Engineer: The target is a Bacteroidota protein containing an Activator of Hsp90 ATPase homologue 1/2-like C-terminal domain. Its sequence is: MKKLRFEKQINAPAQKVWDVLWSDESYSEWTQHFSPGSKMIVNEWKVGGTAKFVDADGKMGMINTITSLNEPYELIFSAKGVIKDGAEDYDSEEVKKAIGAQEGYELSEVDGATTLTGFVEAMPEYEEHMRYGFEKGFEEVKKLAEK

The starting design is a 64-residue minibinder: MDKLRKKFKYFGYEVEIYEDEDGELYAVVKDSDGNVIAEFYLDEDDDFDDILRKLAEALREYRR

What is the site like?

Analyst: It includes the target's stretch from Q32 to P36, a strand and loop region from F53 to G61, and helical residues from E125 to Y132, along with K84, D85 and E94. Every structure and binding outcome here comes from computation, not experiment. Each mutant is compared with its parent, the best design so far.

Engineer: Would E14T+I37V be a stronger or a weaker candidate for binding the target?

Analyst: Neither; it is predicted to be about equivalent, so the parent stays. Binder positions 14 and 37, on the second and fourth strands, make no steady contact with the target before or after, which probably explains why so little changes.

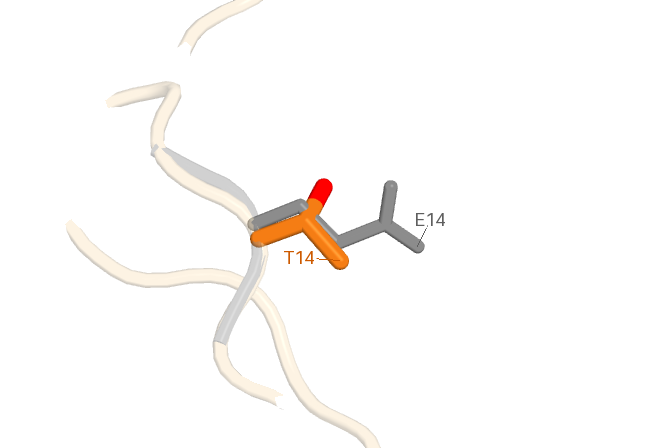
Binder substitution E14T, with no target residue near enough to draw; close-ups show old side chains in gray, new ones in orange and target residues in blue. Here and below, any dashes link polar atoms that lie close in one sampled model; the discussion ignores those that don't recur across predictions.

Engineer: Can you tell me whether F11I improves affinity?

Analyst: No, predicted affinity drops sharply. The binder's F11 reaches from a loop to lie against target S35, F53, M60 and G61. With isoleucine, no reliable binding arrangement emerges. A smaller, branched side chain likely cannot fill the space that the flat ring occupies.

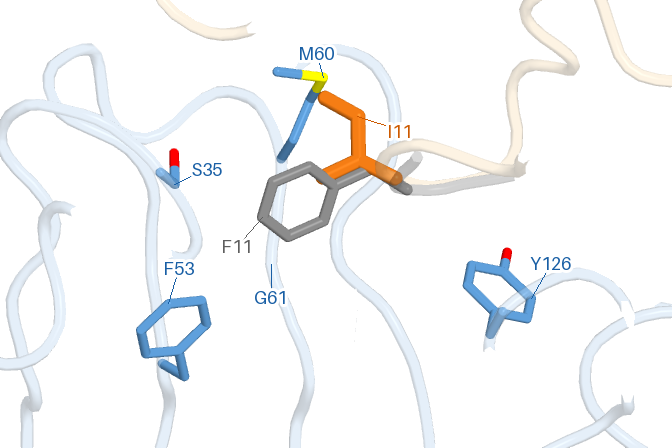
F11I laid onto the parent's pose, with target S35, F53, M60, G61 and Y126.

Engineer: Would L52M strengthen how the binder grips the target?

Analyst: No, the modelled grip is far weaker. L52, on the binder's helix, rests against target F34, and the mutant cannot be placed with confidence. Methionine is also hydrophobic, but longer and more flexible, so leucine's shape may be what matters.

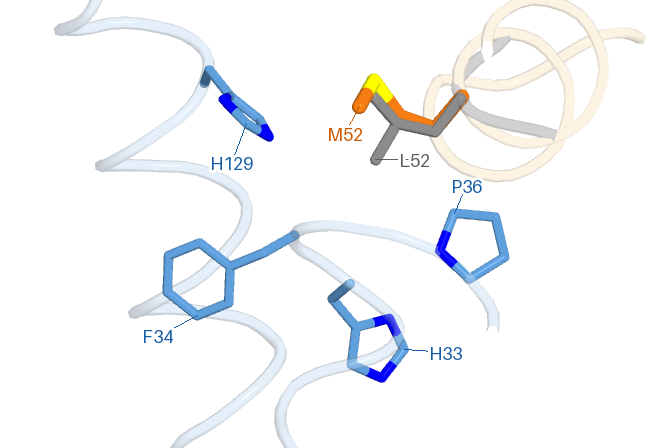
L52M laid onto the parent's pose, with target H33, F34, P36 and H129.

Engineer: Is D49S+R53W a stronger or a weaker candidate?

Analyst: Much weaker, by prediction, with no dependable pose. On the binder's helix, D49 hydrogen-bonds to target H33 and Y132, while R53 only grazes target P36. Serine may be too short to keep those bonds, or tryptophan too bulky to fit; the pair doesn't tell us which.

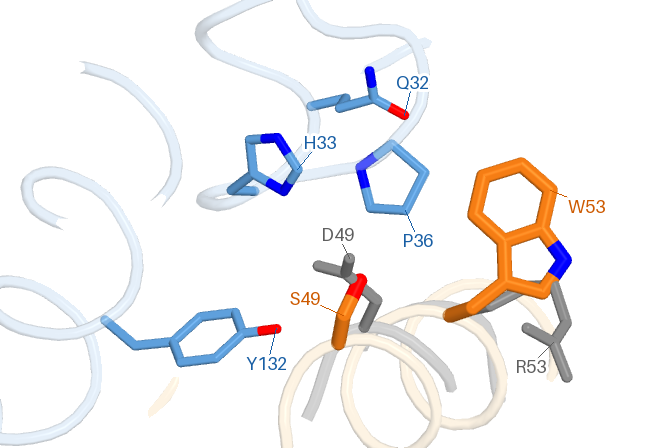
D49S+R53W, with target Q32, H33, P36 and Y132.

Engineer: Does I37V alone improve affinity?

Analyst: No, computed affinity is steady, and the substitution isn't kept. Neither side chain at this binder strand position engages the target, so trimming a methyl group appears harmless.

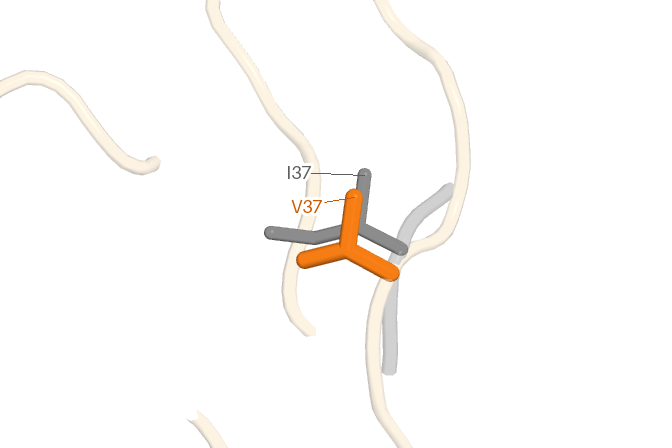
I37V, with no target residue near enough to draw.

Engineer: Would Y10S+S32A strengthen the grip?

Analyst: No, it greatly weakens the predicted grip. Y10, on the binder's first strand, hydrogen-bonds to target S35 and leans on H129. Serine instead hydrogen-bonds to H129. Binder F11 and L52 gain packing against that histidine, and binder R63 gains a salt bridge to target D85, without making up the difference. Binder loop position 32 merely brushes target K84 and E94 either way, so losing the tyrosine is the likelier cause, though it isn't isolated.

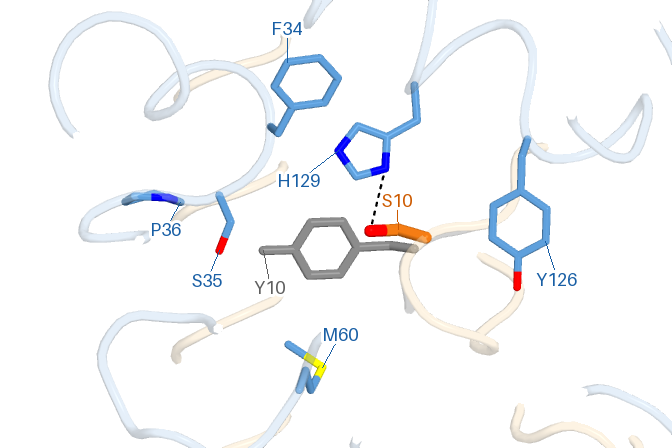
Y10S, with target F34, S35, P36, M60, Y126 and H129.

Engineer: Would K9M make a stronger or a weaker candidate?

Analyst: Stronger, the prediction says, and it becomes the parent. K9, on the binder's first strand, forms salt bridges with target E94 and E125. Methionine gives those up but keeps the backbone hydrogen bond to E125 and the packing against target E125 and Y126. Perhaps the packing is what counts, and methionine supplies it without the cost of partly burying a charge.

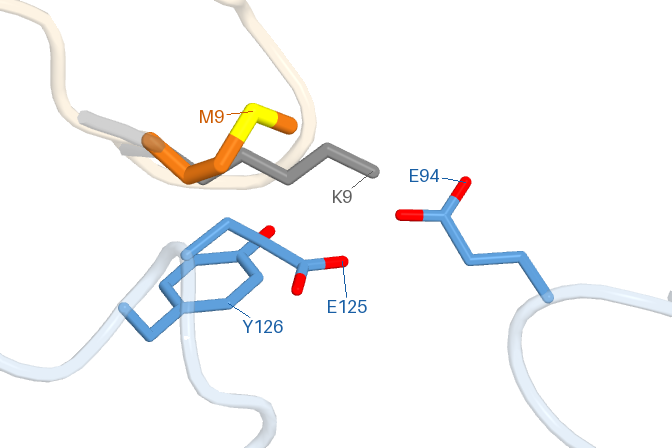
K9M, with target E94, E125 and Y126.

Engineer: Can you tell me whether F48V improves affinity?

Analyst: Yes, predicted affinity improves, and V48 joins M9 in the parent. This binder helix position sits against target Y132 with either residue. The contacts don't explain the gain, though the large ring may be an awkward fit there.

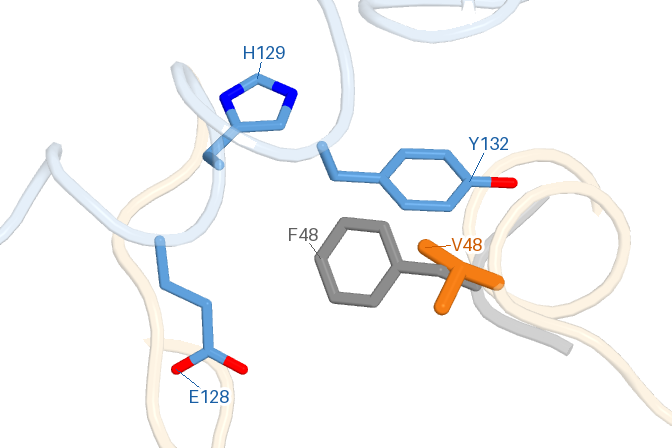
F48V, with target E128, H129 and Y132.

Engineer: Would K6L tighten the binder's hold?

Analyst: No, it is expected to loosen it. K6, on the binder's first strand, both lies against target E128 and forms a salt bridge with it. Leucine retains only the packing, which suggests that the positive charge is useful at this position.

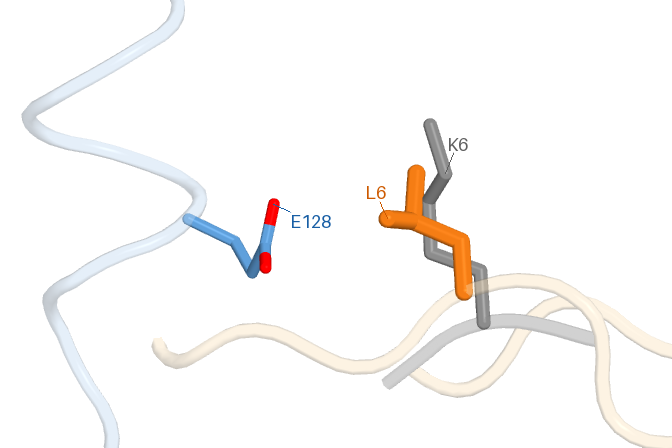
K6L, with target E128.

Engineer: Is G12I+I37V+R63L a stronger or a weaker candidate?

Analyst: Stronger, as modelled, and all three are carried forward. In the binder's loop, G12 has a backbone hydrogen bond to target Y126, whereas I12 rests on target K84 and the backbone of binder F11 bonds to Y126 instead. On the helix, L63 keeps arginine's packing against target K59 and M60 and trades the salt bridge with D85 for packing. Binder Y10 also gains contact with target M60, while M9 loses its backbone bond to target E125.

Binder position 37 still makes no steady contact and was neutral alone, so the gain probably comes from hydrophobic packing at 12, 63 or both.

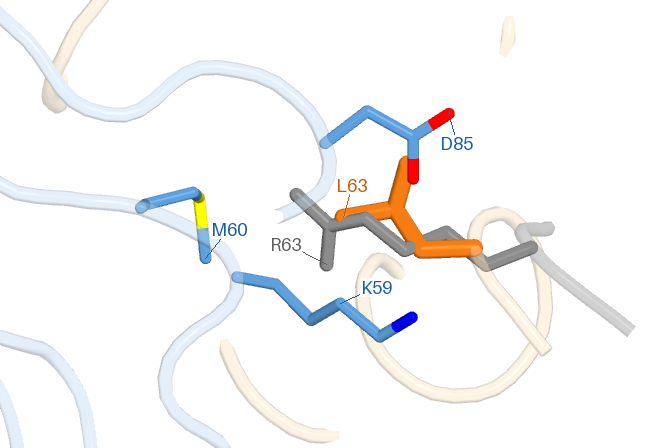
R63L, with target K59, M60 and D85.

Engineer: Does S32K+V48Q improve affinity?

Analyst: Yes, computed affinity rises, making this the parent. Where the binder's S32 hardly reaches target K84 and E94, the longer lysine settles against E94, plausibly helped by the opposite charge, although no salt bridge appears. Binder Q48 meets target Y132 as valine does. Neither substitution can be credited alone.

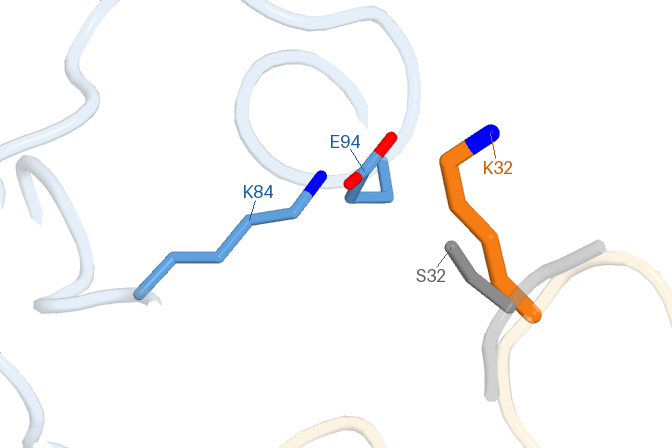
S32K, with target K84 and E94.

Engineer: Would L59M+R60A strengthen the grip?

Analyst: No, predicted binding stays roughly where it is, and so does the parent. Binder helix position 59 touches target M60 either way, while alanine gives up R60's salt bridge to target D57. Binder L52 and L63 gain packing with target P36 and K59 respectively, and Y10 loses it with target H129. The bridge may be dispensable, or these shifts may offset its loss.

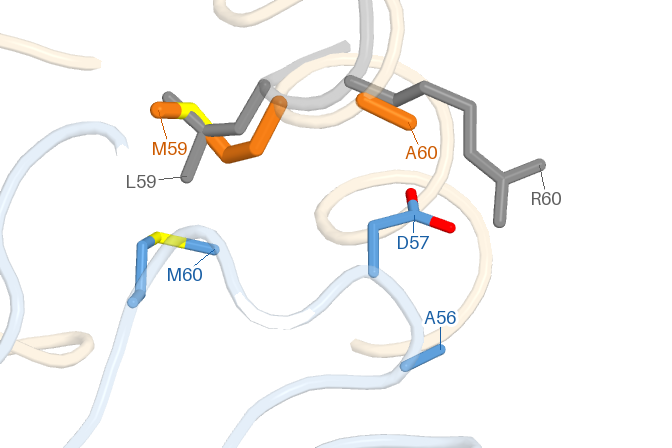
L59M+R60A, with target A56, D57 and M60.

Engineer: Would Y13M+L63N be a stronger or a weaker candidate?

Analyst: Weaker, by prediction. Binder Y13, on the second strand, contacts target M60, and L63 contacts target M60 and D85. Methionine at 13 finds no steady partner, and asparagine only skims target K59. Binder L59 also leaves M60, and K32 comes close to the like charge of target K84, though L52 gains target P36. Uncovering the hydrophobic M60 is a plausible cause, to which either substitution could contribute.

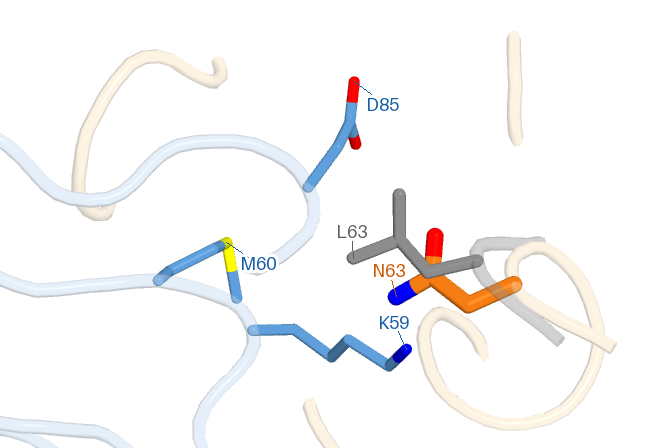
L63N, with target K59, M60 and D85.

Engineer: Can you tell me whether A56L+L63V improves affinity?

Analyst: No, modelled affinity falls steeply, and no convincing complex forms. In the parent's helix, the small A56 fits against target P36, while L63 reaches target M60 and D85. Leucine may crowd the proline, or valine may fall short of its partners and suit the helix less well. The effects aren't separated.

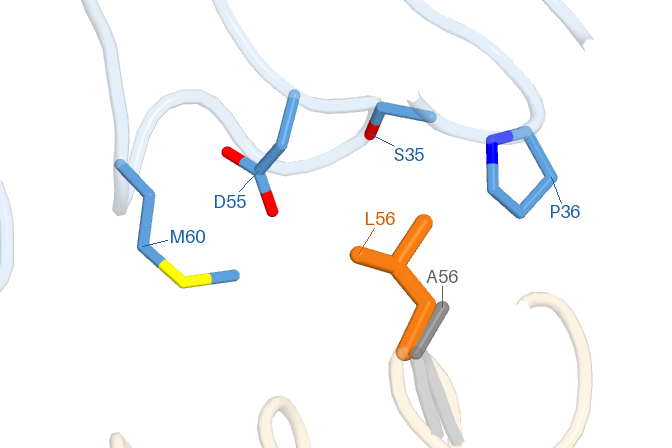
A56L laid onto the parent's pose, with target S35, P36, D55 and M60.

Engineer: Would K7F strengthen the binder's hold?

Analyst: No, the predicted hold is far weaker, and the mutant's placement is uncertain. K7, on the binder's first strand, has only a glancing contact with target E128, so the contacts don't account for a loss this large.

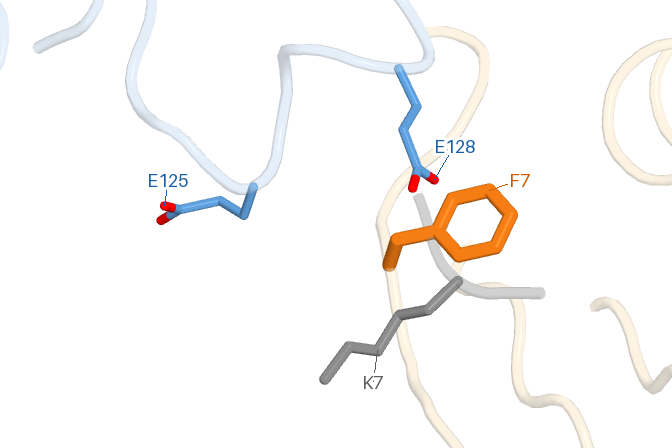
K7F, with target E125 and E128.

Engineer: Is Y10P a stronger or a weaker candidate?

Analyst: Far weaker, as computed, with no trustworthy pose. The binder's Y10 hydrogen-bonds to target S35 and nestles among S35, M60 and H129. Proline removes both ring and hydroxyl, and probably disturbs the strand too. This agrees with the earlier mutant carrying serine here.

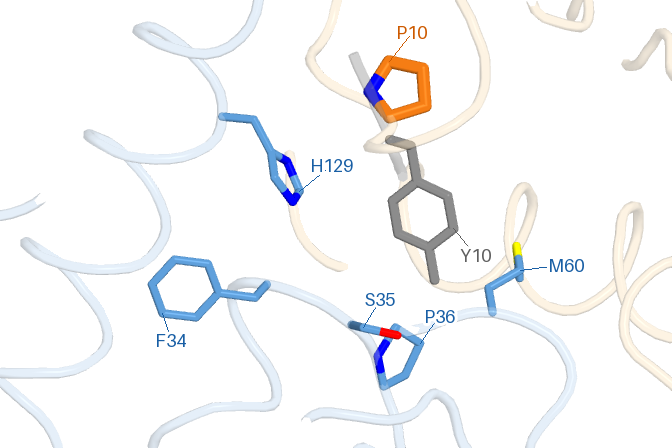
Y10P laid onto the parent's pose, with target F34, S35, P36, M60 and H129.

Engineer: Does Q48F improve affinity?

Analyst: No, predicted affinity drops. The restored phenylalanine still meets target Y132, but binder L52 loses its packing against target H129. Phenylalanine has now fared worse than both valine and glutamine, so its bulk may keep this part of the helix from seating well.

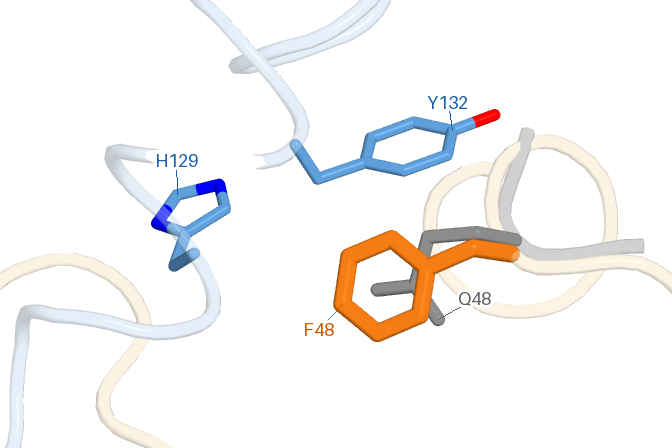
Q48F, with target H129 and Y132.

Engineer: Would F8Y+R60M strengthen the grip?

Analyst: No, the modelled grip weakens greatly. Position 8, on the binder's first strand, goes from brushing target H129 to brushing E125. Methionine at binder position 60 touches target D57 but cannot keep the salt bridge. Binder F11, L52 and R53 also lose packing with target D55, H129 and P36 respectively. The mutant with R60A loses that bridge at no clear cost, so the added hydroxyl or the methionine itself may be responsible.

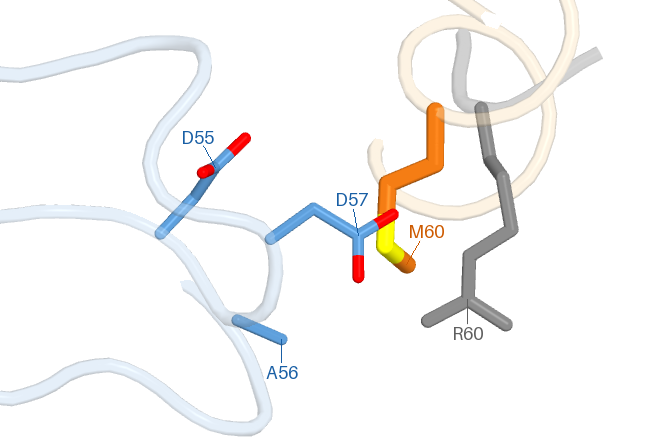
R60M, with target D55, A56 and D57.

Engineer: Which design comes out best overall?

Analyst: The one carrying K9M+G12I+S32K+I37V+F48Q+R63L. It is predicted to bind far better than the start, with a confidently modelled interface. Its sequence is: MDKLRKKFMYFIYEVEIYEDEDGELYAVVKDKDGNVVAEFYLDEDDDQDDILRKLAEALREYLR

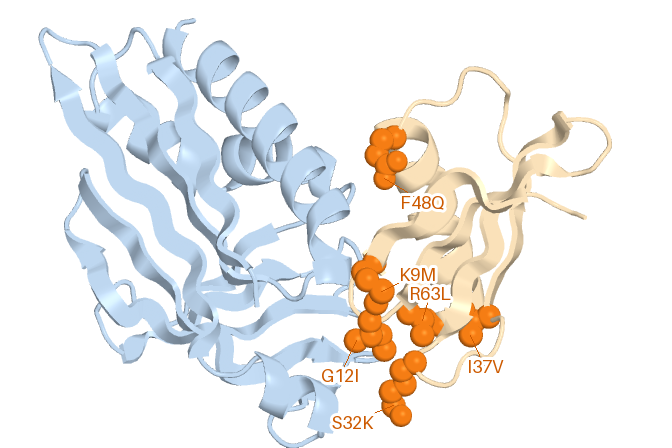
The whole final complex, with the target pale blue, the binder pale orange and side chains that differ from the start as orange spheres.

Engineer: What does this target want from a binder?

Analyst: The predictions favor an aromatic pair on the binder: Y10 bonding to target S35 and lying against H129, and F11 fitting among target S35, F53, M60 and G61. Binder Y13, L59 and L63 add hydrophobic cover over target M60. Along the helix, they favor leucine at 52, against target H33 and H129, and valine or glutamine at 48, beside target Y132. Paired substitutions also suggest keeping D49 for its hydrogen bonds to target H33 and Y132, and a small residue at 56 facing target P36.

The value of charge depends on position. The predictions prefer lysine at binder position 6, opposite target E128, but methionine at 9, against target E125 and Y126. Binder I12, K32 and L63 belong to favorable combinations, though their separate contributions are unknown.

They argue against removing the rings at binder positions 10 and 11, exposing target M60, or giving the binder methionine at 52 or phenylalanine at 7 or 48.